# A nanobody against ribosomal protein uL29

A leucine set among lysines and glutamates marked this helical site on large ribosomal subunit protein uL29. The binder was a nanobody (VHH) of 123 residues. All structures and binding effects described here were inferred by computation, and none was observed experimentally.

Target sequence: MNDLKLLRSKLSTETIEELYKNLNLLKKELFNLRFQQALGELKNTSRFSLVKKSIARIKTELTKRSNSEEY

Starting nanobody: QVQLVESGGGLVQAGGSLRLSCAASGFTFSLFSMGWYRQAPGKEREFVAAITSNGGSTYYADSVKGRFTISRDNAKNTVYLQMNSLKPEDTAVYYCAVGSEALIGSADGGLYWGQGTQVTVSS

Numbering runs sequentially along each chain, without an antibody scheme. The leucine, target L25, initially lay against the binder's CDR1, while CDR3 reached target K28, E29 and the residues beyond. Each candidate carried swaps in the binder and was compared with the template, the best design up to then.

## CDR3 position 101 and CDR2

The first candidate was E101S. Binder E101, in CDR3, hydrogen-bonded to target N44 and, through a backbone contact, to E29, and it rested against R47. The candidate was predicted to bind far more weakly and was dropped. It could not be placed reliably on the target, perhaps because serine lacks glutamate's reach and its charge beside R47.

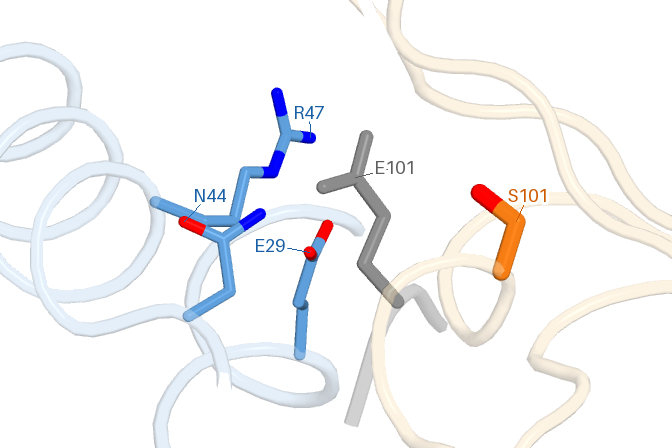
E101S with target E29, N44 and R47, showing the old side chain in gray, the new one in orange and the target in blue. These views use one predicted model apiece and draw its polar contacts as dashes; the description keeps to bonds found in a majority of the models.

S57K changed a CDR2 serine that had no lasting contact with the target. Predicted binding became tighter, and this became the template. The lysine also stayed clear of the target, so contacts did not explain the gain.

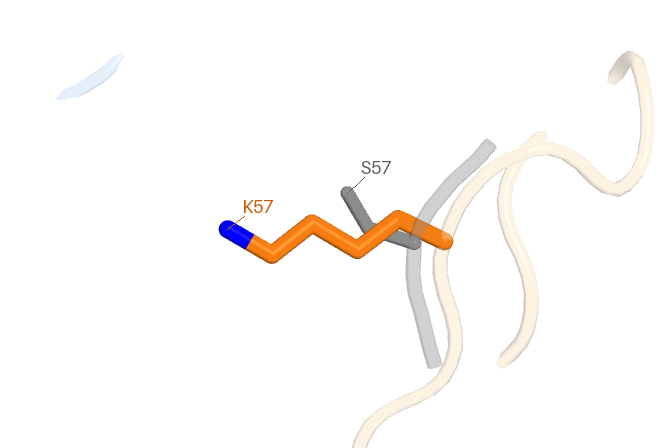
S57K, with no target residue close enough to draw.

E101S was then tried on this template, where the glutamate still met target N44 and R47. It was predicted to bind more weakly and was not kept. The serine hydrogen-bonded to target E29 and still touched R47, but the N44 bond was gone, a possible cost in this setting.

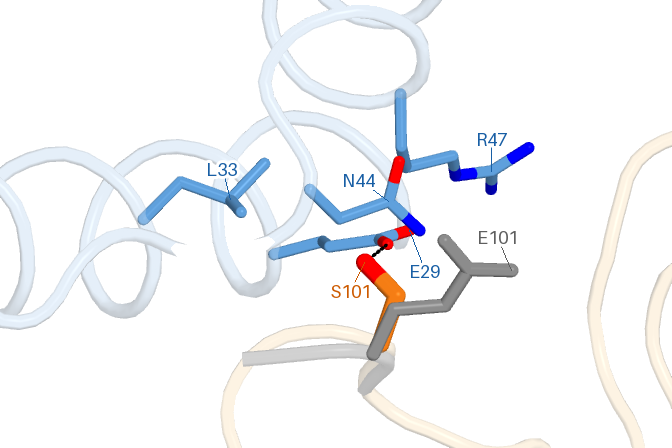
E101S with target E29, L33, N44 and R47.

## The CDR1 edge

T28Y+S30P+E101S+Y112D altered both CDR1 and CDR3. Binder T28 had hydrogen-bonded to target E14 and N22, S30 to K10, and E101 to N44, while Y112 only grazed L25. The combination was predicted to bind more tightly and became the template.

Binder Y28 lay against target L7 and K10 and kept the backbone bond to N22, and S101 bonded to E29. P30 made no lasting contact, D112 remained marginal, and binder L111 gained contact with target L25. Extra nonpolar contact may have outweighed the lost hydrogen bonds, but no single swap could be credited.

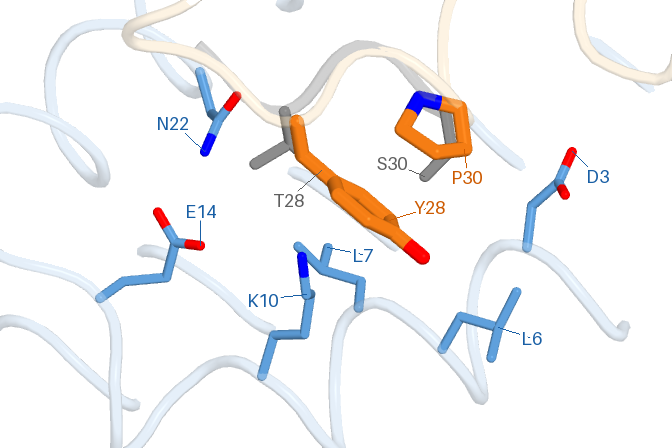
T28Y and S30P with target residues including L7, K10, E14 and N22.

G26D replaced a CDR1 glycine that just brushed target E18 and K21. Tighter binding was predicted, and the swap was carried forward. The aspartate formed a salt bridge with K21, while binder Q1 gained a backbone bond to that lysine and V2 reached target L25. These additions probably outweighed the like charge of nearby target E18.

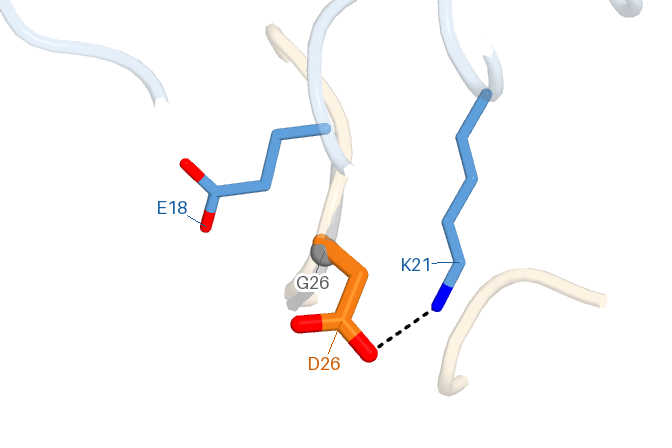
G26D with target E18 and K21.

## CDR3 and the neighboring loops

A107P changed a CDR3 alanine that lay away from the target. Predicted binding was essentially unchanged, so the template stayed. The proline made no lasting contact either.

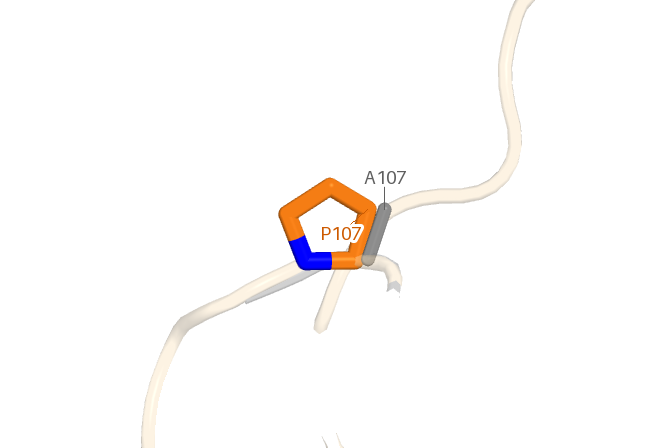
A107P, with no target residue within drawing range.

D26G+T52D+S101L+A102S touched all three CDRs. Binder D26 had paired with target K21, T52 had no regular partner, S101 bonded to E29, and A102 nestled against N32, L33 and Q36. This candidate was predicted to bind much more weakly and was discarded.

The salt bridge disappeared, neither D52 nor L101 engaged the target, and S102 kept only hydrogen bonds to target Q36. Binder Q1 lost its bond to target K21, and V2 and V98 left L25. With losses spread across the site, blame could not be assigned to one swap.

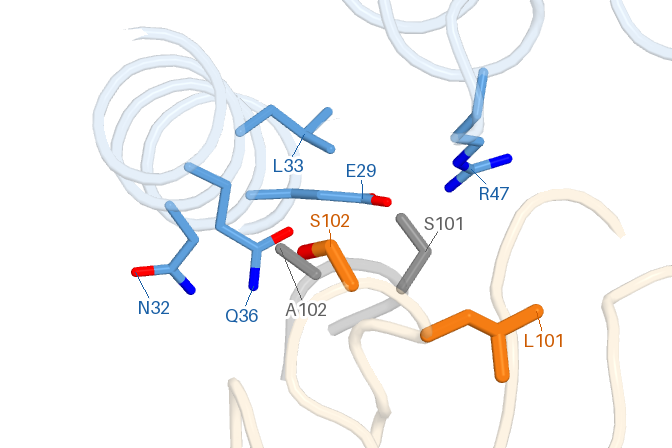
A102S and S101L with target E29, N32, L33, Q36 and R47.

S100A removed the CDR3 hydroxyl from a residue that hydrogen-bonded to target N32. Predicted binding fell sharply, and the serine was retained. The alanine made no lasting contact, binder S101 lost its backbone bond to target E29, and A102 came away from N32 and L33. The hydroxyl therefore seemed to hold this whole stretch of loop against the helix.

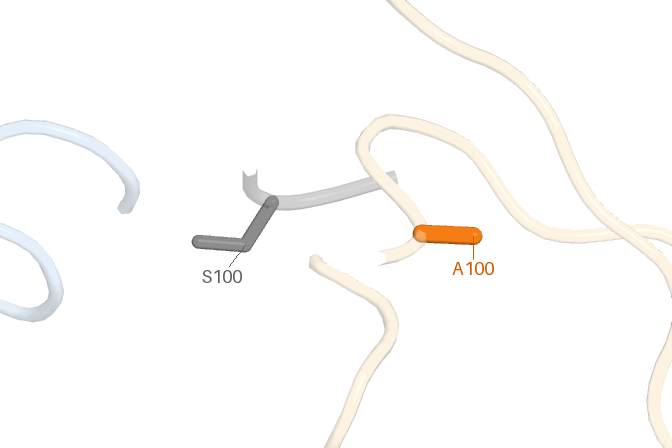
S100A, with the old binder laid onto the new pose and no target residue close enough to draw.

G56S replaced a CDR2 glycine outside the interface. It made no clear difference to predicted binding and was not adopted. The serine likewise found no partner on the target.

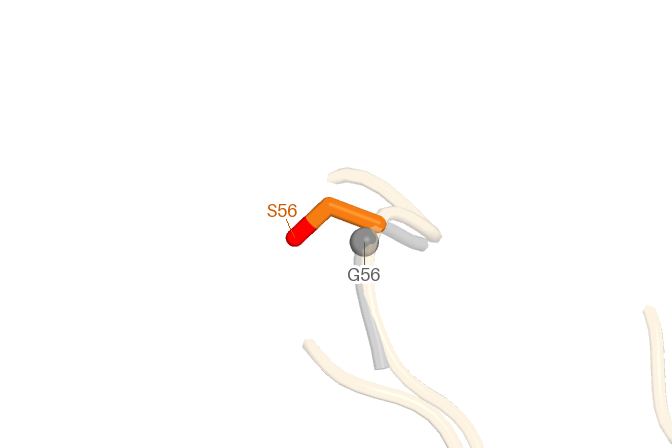
G56S, with no target residue near enough to show.

G56S+G99V paired that swap with one at a CDR3 glycine that grazed target E29. The pair was predicted to bind more tightly, and both swaps entered the template. Neither new residue had a lasting target contact. Since G56S alone had been neutral, G99V was the likelier cause. Valine restricts the backbone more than glycine and may have steadied the loop, though the contacts did not show this.

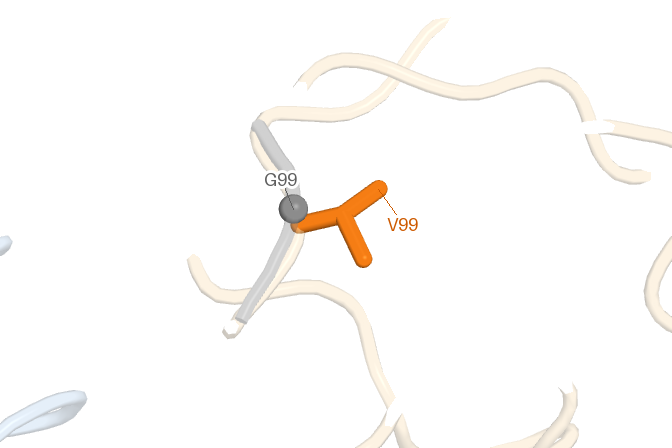
G99V, with no target residue close enough to draw.

## Side chains along the helical face

Y28L replaced the CDR1 tyrosine lying on target L7 and K10. Predicted binding stayed about level, and the tyrosine remained. Leucine covered the same residues, touched N22 and preserved the backbone bond to it. Binder P30 reached target L6, and L31 traded target L50 for D3. This patch apparently accepted aliphatic bulk as readily as a ring.

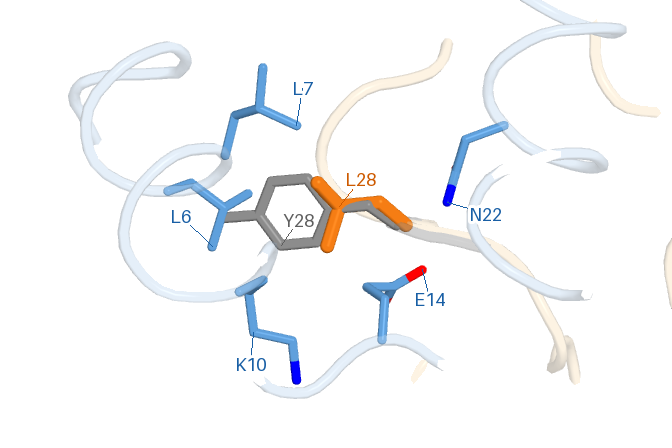
Y28L with target L6, L7, K10, E14 and N22.

L103W enlarged a CDR3 leucine that rested on target N32. The candidate was predicted to bind more weakly and was set aside. The tryptophan touched target F35 and Q36 as well as N32, so the wider contact did not explain the result. The rigid ring may have fitted awkwardly.

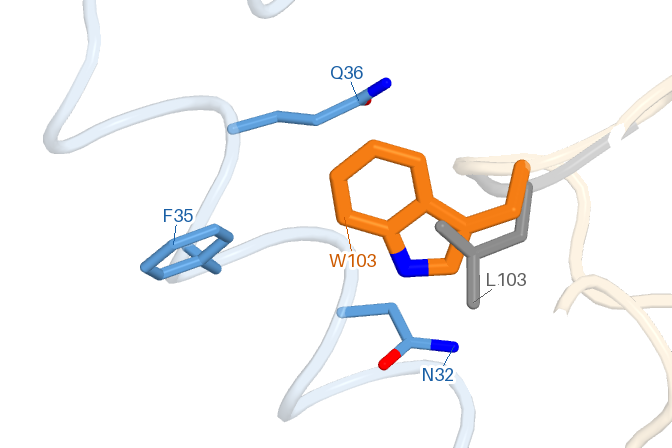
L103W with target N32, F35 and Q36.

F27L changed a CDR1 phenylalanine pressed against target L25. Weaker binding was predicted, so the template stood. The leucine only skimmed target N22 and L25. Binder D26 shifted from K21 toward target E18 and N22, and L31 lost target L26 and L50. The ring probably both covered L25 and supported the shape of CDR1.

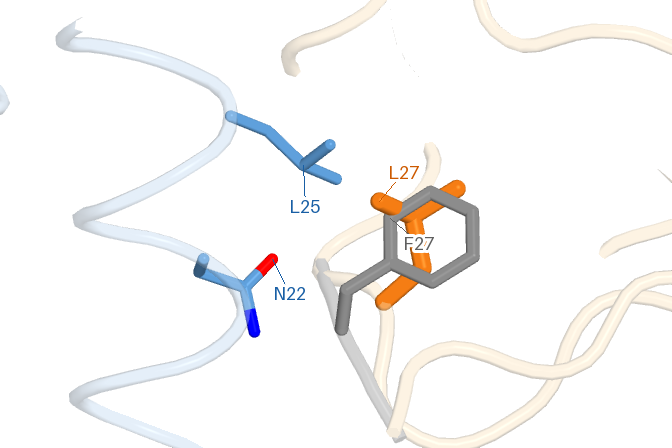
F27L with target N22 and L25.

S53Y replaced a CDR2 serine that came just within reach of target R47. The prediction showed no real change in binding, and the swap was not kept. The tyrosine lay against target R47 and L50, but added contact at this rim evidently brought no net benefit.

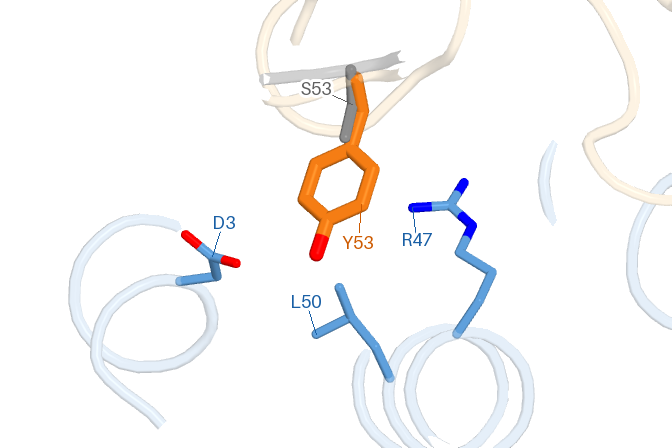
S53Y with target D3, R47 and L50.

F32Q exchanged the CDR1 ring that covered target L25 and L26. This candidate was predicted to bind far more weakly and was rejected. The glutamine still touched L25 but lost L26. A polar amide was probably a poor substitute for a broad nonpolar surface over these leucines.

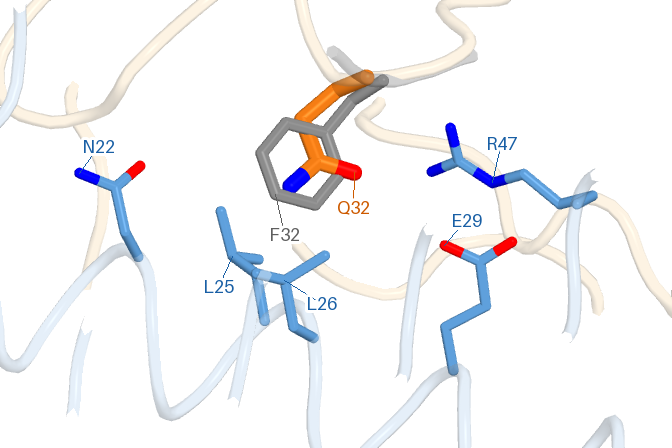
F32Q with target N22, L25, L26, E29 and R47.

F27N+Y28F+L31Q+S100H spanned CDR1 and CDR3. Binder F27 had contacted target L25, Y28 met L7, K10 and N22, L31 met L26, L50 and R47, and S100 bonded to N32. Predicted binding was much weaker, and the template was unchanged. No dependable pose emerged. The result fitted the earlier losses at binder positions 27 and 100, although the swaps could not be separated.

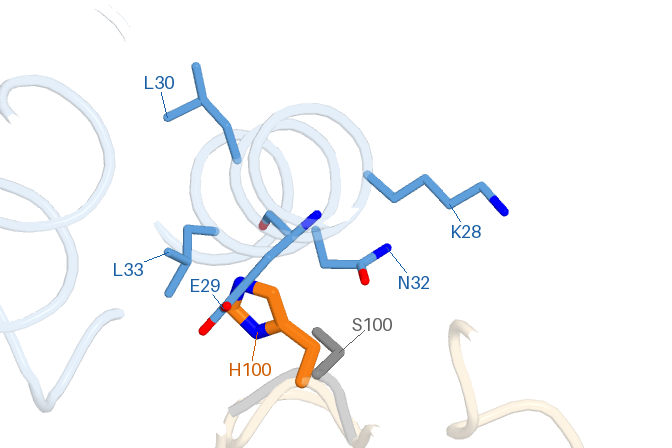
S100H, with the variant laid onto the earlier design's pose, beside target K28, E29, L30, N32 and L33.

D26G+S101T changed the aspartate paired with target K21 and the serine bonded to E29. Binding was predicted to be about the same, and neither swap was adopted. The salt bridge was lost and binder V98 left target L25, while T101 kept the E29 bonds and added contact with R47. Threonine may have offset the loss of the aspartate, but it was never tried alone.

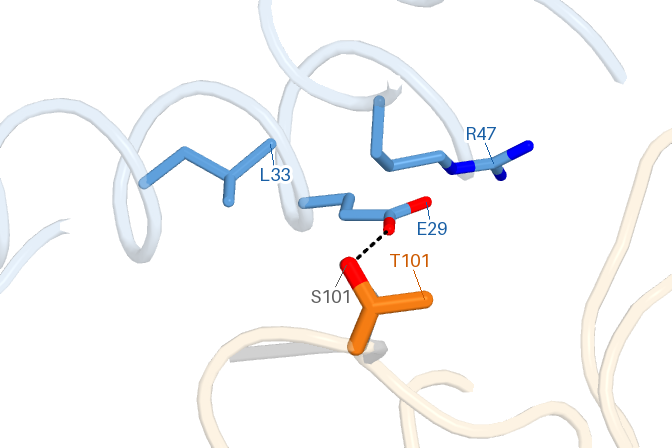
S101T with target E29, L33 and R47.

## The interface as a whole

The best design was the template that followed G56S+G99V. It carried G26D+T28Y+S30P+G56S+S57K+G99V+E101S+Y112D and was predicted to bind far more tightly than the start, with a confidently modelled interface.

Final nanobody: QVQLVESGGGLVQAGGSLRLSCAASDFYFPLFSMGWYRQAPGKEREFVAAITSNGSKTYYADSVKGRFTISRDNAKNTVYLQMNSLKPEDTAVYYCAVVSSALIGSADGGLDWGQGTQVTVSS

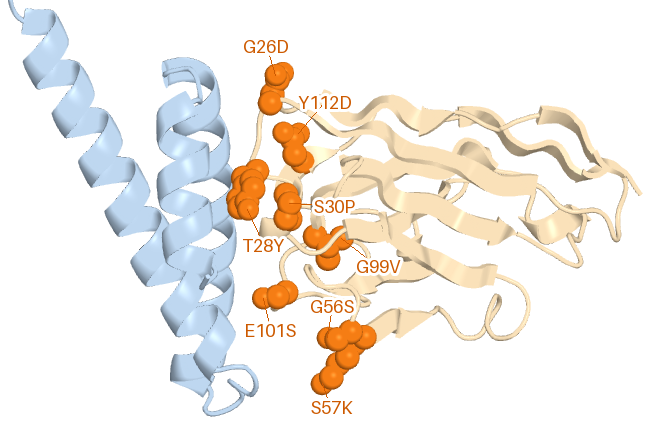
The final complex, with the target in pale blue, the binder in pale orange and side chains that differ from the start as orange spheres.

The predictions favored nonpolar cover for target L25 and L26, centered on binder F27 and F32 and supported by V2, L31, V98 and L111. Tyrosine or leucine at binder position 28 suited target L7 and K10. Aspartate at 26 helped beside target K21, although a candidate with T101 did as well without it.

In CDR3, they favored serine at 100 for target N32, with A102 and L103 lying along the helix. Serine or threonine at 101 could bond to target E29, but E101S alone weakened predicted binding, and serine entered only with other swaps. Binder K57 and probably V99 helped without lasting target contact.

The changes to avoid were replacing the ring with leucine at binder position 27 or glutamine at 32, removing the hydroxyl at 100, and placing tryptophan at 103. Extra contact at the rim did not by itself tighten predicted binding.